Side-chain requirements of a minibinder against cockroach troponin C

The site on troponin C (isoallergen Bla g 6.0101, from Blattella germanica) posed a mixed chemical problem: its helices carry many nonpolar side chains interspersed with acidic ones, so a partner had to bury hydrocarbon among negative charges. Mutations were tried on a 71-residue, three-helix minibinder, and each candidate was compared with the current lead, the best design up to that point. All structures and binding outcomes were computed rather than measured.

Target sequence: MDELPPEQIQLLKKAFDAFDREKKGCISTEMVGTILEMLGHRLDDDMLQEIIAEVDADGSGELEFEEFVSLASRFLVEEDAEAMQQELREAFRLYDKEGNGYITTNVLREILKELDDKITAEDLDMMIEEIDSDGSGTVDFDEFMEVMTGE

Starting binder: SKKSPRNRFKSLVLKLLVRRKAKKKGLSDDEIKDVEKFLDEILDSVPISSPKSFRFVLFLALALIAALINN

Predicted structure:
């Protein structure tokens, strides 16, 4: 009822089918622990055990699509601003390779071009102008967060 | 693509983060290419306009990384 929108369910099905390479109709519950580990350290052992018990009620060690949707819904329904901030801080550190507390727009251009080999100089100019709106030539973490979380 | 500059930047930030997480898990260069191809396909369909959409696409990418590890 208050579940995921149909377009997200379609994407989850596409993803599930890609994961289920042997076409067994199920995937391993070991994925649950791995996914949650990669999402950071916000989940403790009690939450992990609760999630596994809910999605693998018969103890089979495997998730069918409906159980995979339940896992996604549990994670996606809860907004966790601290978890989001931690992910964005990690990303900022990848741009700020020297640890200066800011990213120069020249470094930003270099990294964006590496991530998208079809990006044009005009595309880069438009993105940089959006991010460095005051034209300072640098972007600190607060400015980065505003771009990433603002609408 | 026809995304706004802000949404396009958000997509590239997500791609950088996913690439980092895949490398930390020891995926091969070929497996990382598979993850990035999957991510590009999803990003064509899902605009990264909000923190919720960012987290949704991140979840899908991490699930693929997990599937490749358990393979």
């Amino acid at each position: 009822m208050d579940e995921l929108p149909p377009e997200q369910i379609q994407l989850l099905k596409k993803a599930f089918d890609a994961f289920d390479r042997e076409k067994k109709g199920c995937i391993s519950t070991e994925m649950v622990g791995t996914i949650l580990e990669m999402l950071g350290h916000r989940l403790d052992d009690d939450m992990l055990q609760e999630i596994i018990a809910e999605v693998d009620a018969d103890g089979s060690g495997e998730l069918e699509f409906e159980e995979f949707v339940s896992l996604a819904s549990r994670f996606l329904v809860e907004e966790d601003a601290e978890a989001m901030q931690q992910e964005l801080r990690e990303a900022f550190r990848l741009y700020d390779k020297e640890g200066n507390g800011y990213i120069t727009t020249n470094v930003l251009r270099e990294i964006l071009k590496e991530l998208d080999d079809k990006i044009t100089a005009e595309d880069l100019d438009m993105m940089i102008e959006e991010i460095d709106s005051d034209g300072s030539g640098t972007v600190d973490f607060d400015e980065f967060m505003e771009v990433m979380t603002g609408e | 693509s026809k995304k706004s500059p802000r949404n396009r930047f958000k997509s590239l930030v997500l791609k950088l983060l996913v690439r980092r997480k895949a490398k930390k898990k020891g995926l091969s260069d070929d497996e990382i290419k598979d993850v990035e191809k999957f991510l590009d396909e999803i990003l064509d369909s899902v605009p990264i306009s909000s923190p919720k959409s960012f987290r949704f696409v991140l979840f899908l990418a991490l699930a693929l990384i997990a599937a490749l590890i358990n393979n």

With L17A+F56L, predicted affinity decreased. In helix 1, binder L17 had rested against target E87 and E90, whereas alanine made no steady contact. In helix 3, L56 kept target Q8 and L76 but lost L11 and L12. Either reduction in nonpolar bulk could have been responsible, and the starting design remained the lead.

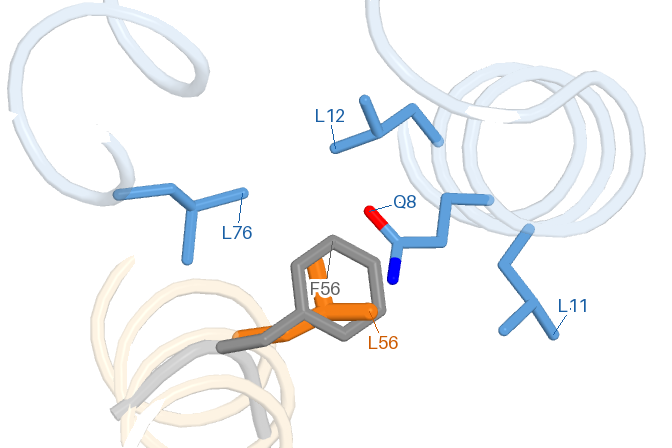
F56L beside target Q8, L11, L12 and L76, with the old side chain gray, the new one orange and target residues blue. Dashes in these pictures mark polar contacts in a single prediction; the discussion ignores those that don't recur across predictions.

Against the current lead, L58Y+F59L+L60F+I65L was modelled as about equivalent. Binder position 59 left the pocket of target I35, F68, L71 and A72 for L39 and L76, while position 60 moved from target L12 to L11 and A15. Y58 exchanged target E87 for M84, and L65 only grazed target M38. Gains and losses may have cancelled, and none of these mutations was kept.

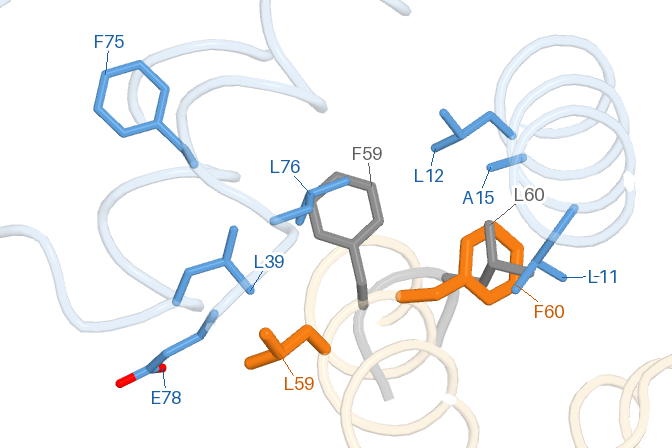
F59L and L60F with target L11, L12, A15, L39, F75 and L76.

According to the model, E41D+R55E probably did not alter affinity. D41, in binder helix 2, formed a salt bridge with target K14, but E55 placed a negative charge near target E79. The attraction may have offset the repulsion, and the lead stood.

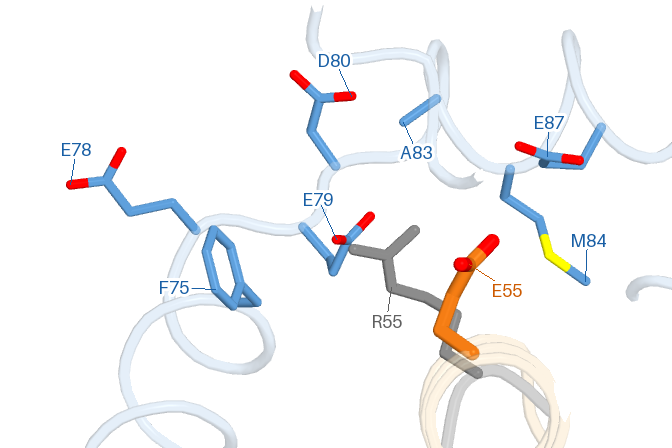
R55E near target E78, E79, D80, M84 and E87.

Following P51F+N70H, computed affinity increased. At the start of binder helix 3, phenylalanine kept the proline's contacts with target M84 and T149 and added A81 and L88. At the far end, H70 retained target E30, reached M31 and hydrogen-bonded to T34. Either the broader nonpolar surface or the new polar bond could have helped, and both mutations were carried forward.

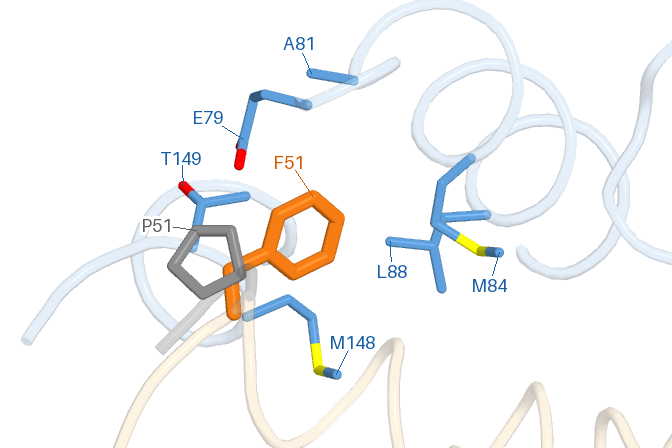
P51F among target A81, M84, L88, M148 and T149.

In a word, the prediction for F59M+L60Y was worse. Binder F59 had contacted target L12, I35, F68, L71 and A72, whereas methionine lay only against L39. Y60 added target L11 and A15, evidently without compensating. Vacating the pocket was a plausible cost, although the earlier candidate containing F59L had tolerated it.

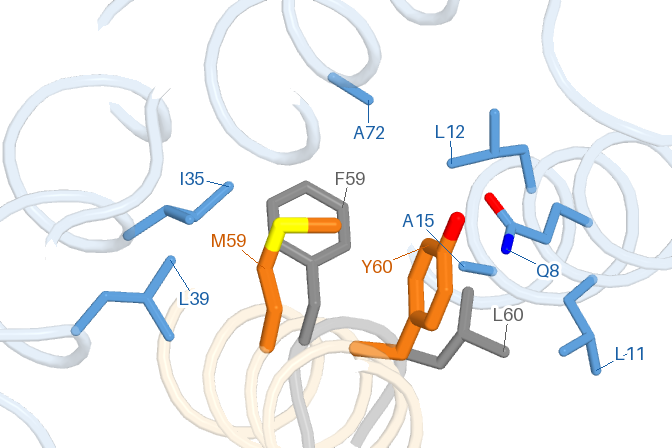
F59M and L60Y with target L11, L12, A15, I35, L39 and A72.

The model suggested that K25Y+F51V left affinity lower than before. Uncharged Y25 still lay against target E37 and M38 but could not form the lysine's salt bridge with E37. V51 lost target A81 and L88, the contacts phenylalanine had added. Both losses were credible causes, and the lead was unchanged.

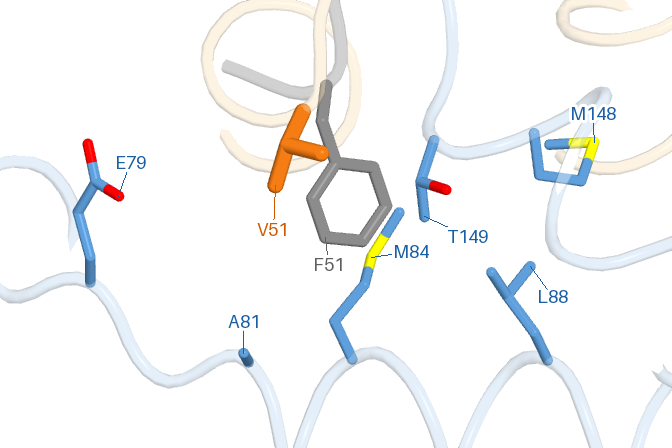
F51V among target A81, M84, L88, M148 and T149.

With K10F+K25R+K52I+A66Y, predicted affinity fell sharply. The binder could not be placed reliably, so no new contacts could be read. In the lead, binder K10 had hydrogen-bonded to the backbone of target G150, and A66 had fitted against target M31, T34 and I35. A lost donor or crowding was conceivable, but the cause remained unresolved.

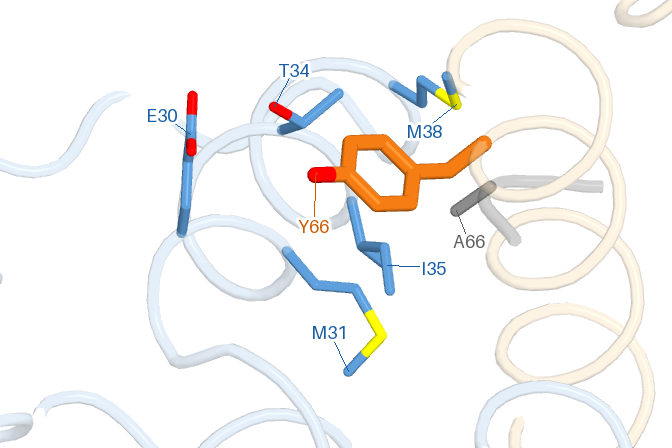
A66Y with target E30, M31, T34, I35 and M38.

F54Y+F56M+L64F+A66Y was modelled as weaker than the current lead. Binder position 54 lost its hold on target M148, perhaps because a hydroxyl suited that nonpolar surface poorly. Y66 kept target M31 and T34 but lost I35. M56 and F64 preserved their predecessors' partners, which pointed tentatively to the tyrosines.

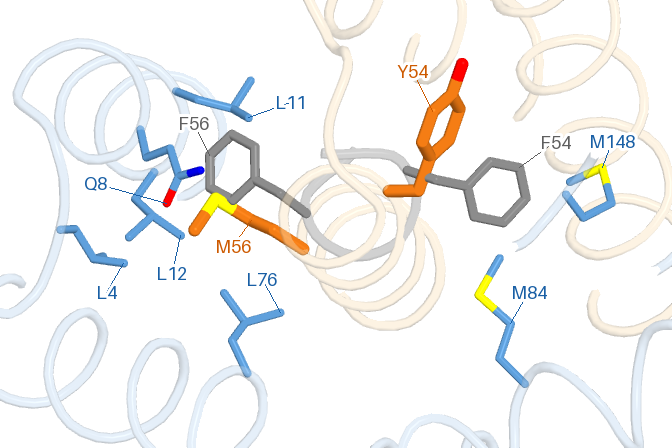
F56M and F54Y with target Q8, L11, L12, L76, M84 and M148.

According to the model, K10Y+F56R probably lowered affinity greatly. R56 brought a charge to a leucine-rich patch, losing target Q8, L11 and L12 and lying against L4 and L76. Y10 hydrogen-bonded to the backbone of target M148 instead of G150, while binder F9 lost target L108 and L112. Both helices were thus disturbed, and the lead stood.

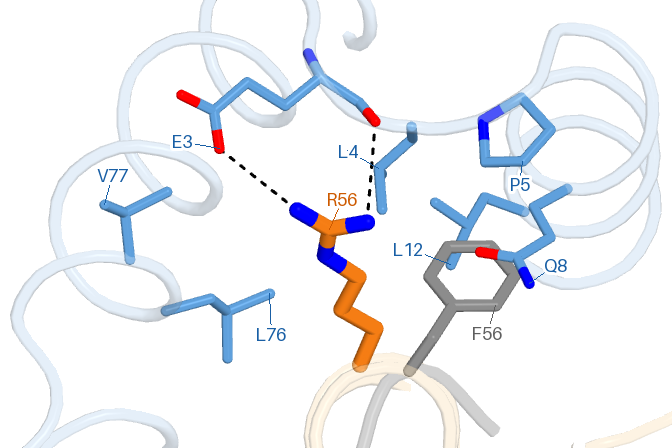
F56R near target L4, Q8, L12 and L76.

After K10R+L62V, computed affinity rose. R10 kept the backbone hydrogen bond to target G150 and added one to V147, as suits a guanidinium group able to donate in several directions. The smaller V62 still contacted target M38 and L39. Arginine offered the clearer explanation, though it was never tested alone, and the pair entered the lead.

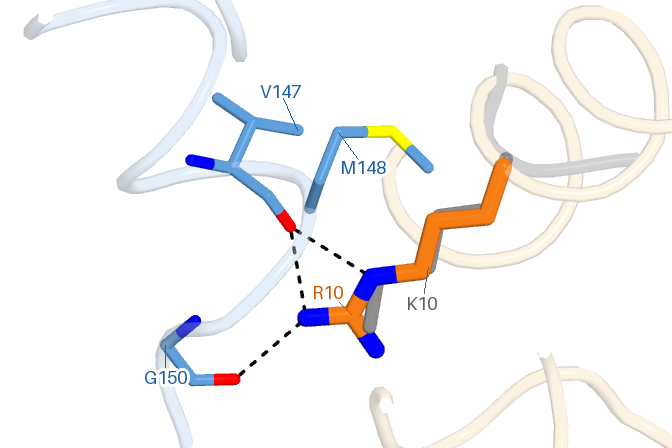
K10R beside target V147, M148 and G150.

The prediction for L58K+L60D was much worse. In binder helix 3, L58 had packed against target L39 and M84, and L60 against target L11 and L12. Lysine merely brushed target L39, and aspartate found no steady partner. Charged groups are costly to strip of water and probably suited these oily surfaces badly.

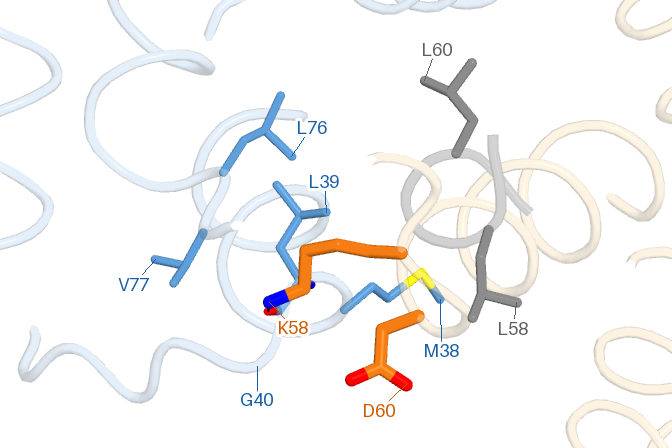
L60D and L58K near target M38, L39, G40, L76 and V77, with the old binder laid onto the new pose.

The model suggested that L17M+I42L+L58F+A67S left affinity higher than before. Binder L17 had by then only skimmed target L88 and A91, whereas the longer, flexible methionine packed against both and against E87. F58 kept target L39 and M84, S67 kept target F19 and M31, and L42 stayed marginal at target L11. The methionine was the most visible gain but was not isolated, and all four mutations were carried forward.

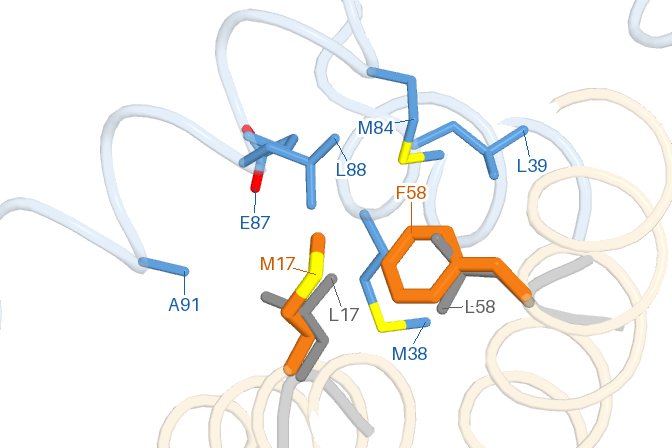
L17M and L58F with target M38, L39, M84, E87, L88 and A91.

With M17I+K21R, predicted affinity declined. Isoleucine, shorter and branched near the backbone, made only glancing contact with target M84, L88 and A91. R21 kept the salt bridge to target E87 and added a hydrogen bond to the backbone of target M38. Lost reach at binder position 17 therefore seemed the likelier cause, and the lead was retained.

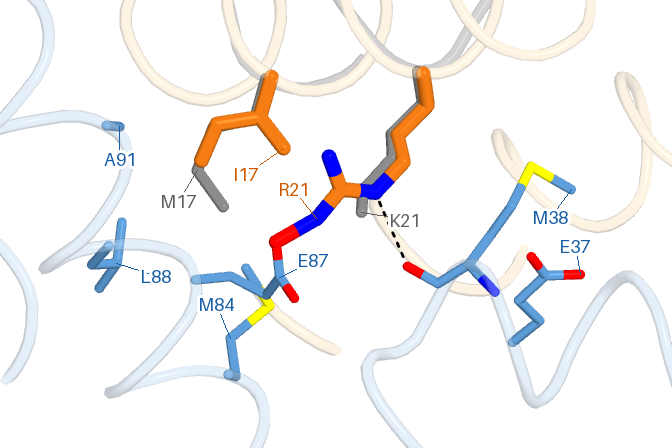
M17I and K21R with target E37, M38, M84, E87, L88 and A91.

D30S+K52E was modelled as comparable to the current lead. Binder position 30, in helix 2, had no steady partner before or after, and the charge reversal at 52 removed only a faint contact with target L76. Both positions appeared peripheral, and neither mutation was adopted.

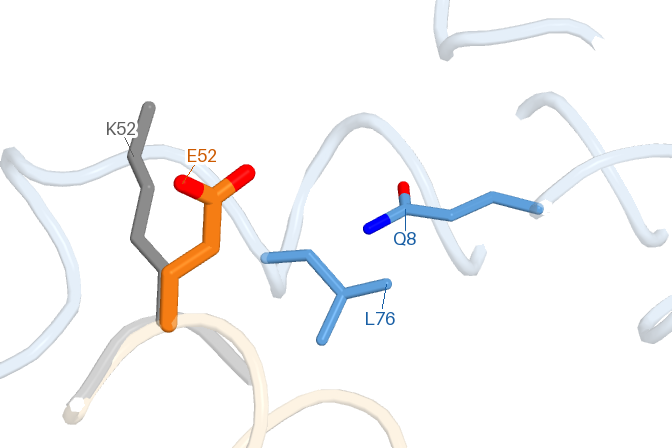
K52E near target Q8 and L76.

According to the model, R20E+R55K probably left affinity much the same. E20 lay against target L94 as arginine had, suggesting that this contact relied on the hydrocarbon stem rather than the charge. K55 gave up a backbone hydrogen bond to target F75 but packed against F75, L76 and M84. The lead again stood.

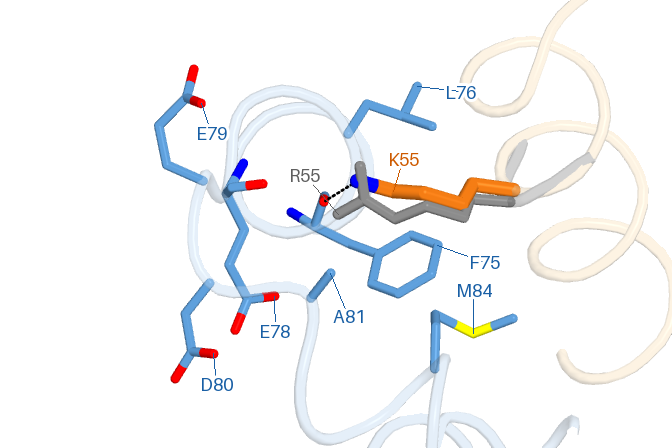
R55K near target F75, L76, E79 and M84.

Following F56L+F59I, computed affinity dropped. This time L56 kept all of the phenylalanine's partners, but I59 lost target I35, F68, L71 and A72, touching only L39 and F75. The salt bridge from binder K25 to target E37 also disappeared. The emptied pocket may have contributed, although both candidates containing F56L had fared worse, so that mutation could not be cleared.

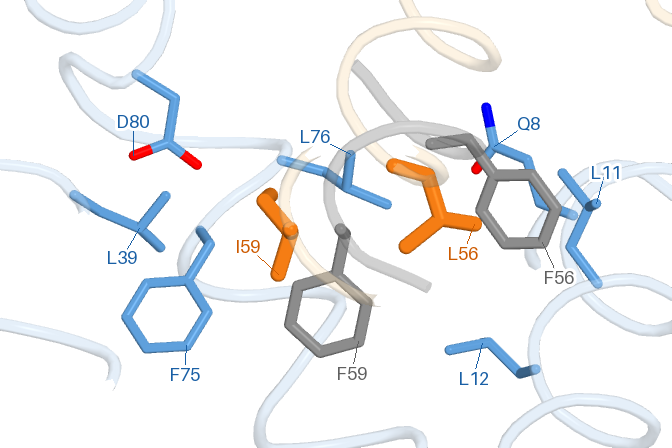
F59I and F56L with target Q8, L11, L12, L39, F75 and L76.

For R6K+K21F+F58Y+A63K, the prediction was far worse, and the binder shifted its pose. Binder A63 had nestled against target F19, I35 and F68, a site probably too tight and nonpolar for lysine, which instead met target G40. F21 lost the salt bridge to target E87, and Y58 lost target L39. K6 kept its salt bridge to target E130 but lost V147. Blame could not be assigned to any single mutation.

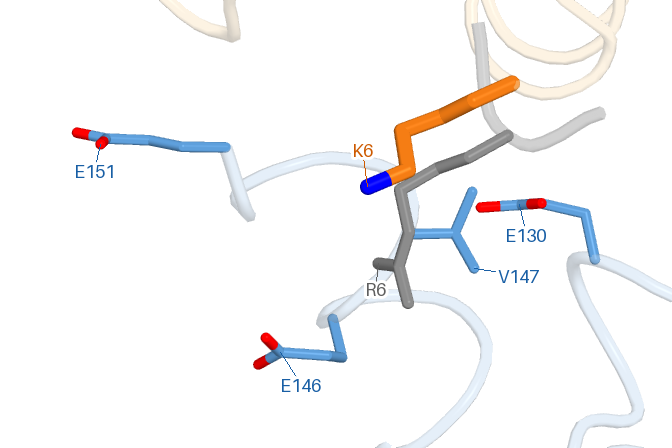
R6K near target E130, E146, V147 and E151.

The best design overall combined K10R+L17M+I42L+P51F+L58F+L62V+A67S+N70H. It was predicted to bind far better than the starting design, with a confidently modelled interface.

Final binder: SKKSPRNRFRSLVLKLMVRRKAKKKGLSDDEIKDVEKFLDELLDSVPISSFKSFRFVFFLAVALIASLIHN

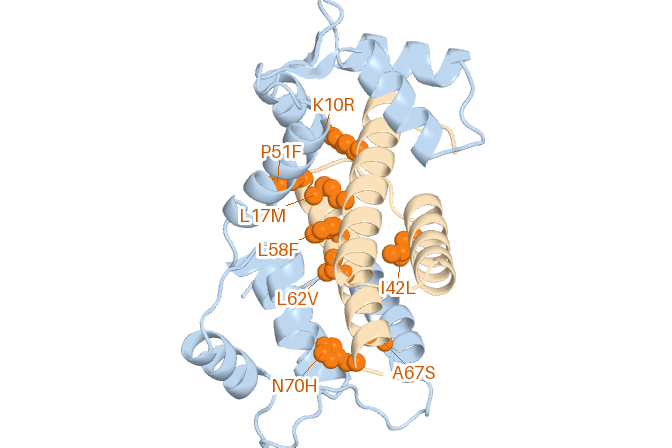
The final complex, with the target pale blue, the binder pale orange and side chains that differ from the start shown as orange spheres.

The predictions favored a nonpolar core on two binder helices, although mutations always came in groups and individual preferences remained inferences. In helix 1, F9, L12, V13 and L16 covered the target's C-terminal half, including L112, L115, F144 and M148, but were never varied. Position 17 appeared to need methionine's reach toward target L88 and A91. In helix 3, the predictions favored phenylalanine at 51 and 54 near target M84 and L88, at 56 against the target's N-terminal leucines, and at 59 in the pocket around target F68. Positions 58, 60 and 62 suited nonpolar side chains, and 63 and 66 small ones.

Around that core, the predictions favored hydrogen-bond donors, with R10 facing the target's C-terminal backbone and H70 facing target T34, and positive charges at binder positions 6, 21 and 25, facing target E130, E87 and E37. Binder positions 20, 30, 41, 52 and 55 appeared tolerant. The changes to avoid, by these predictions, were charges at 56, 58, 60 or 63, aromatic rings at 10 or 66, and shorter side chains at 17 or 51.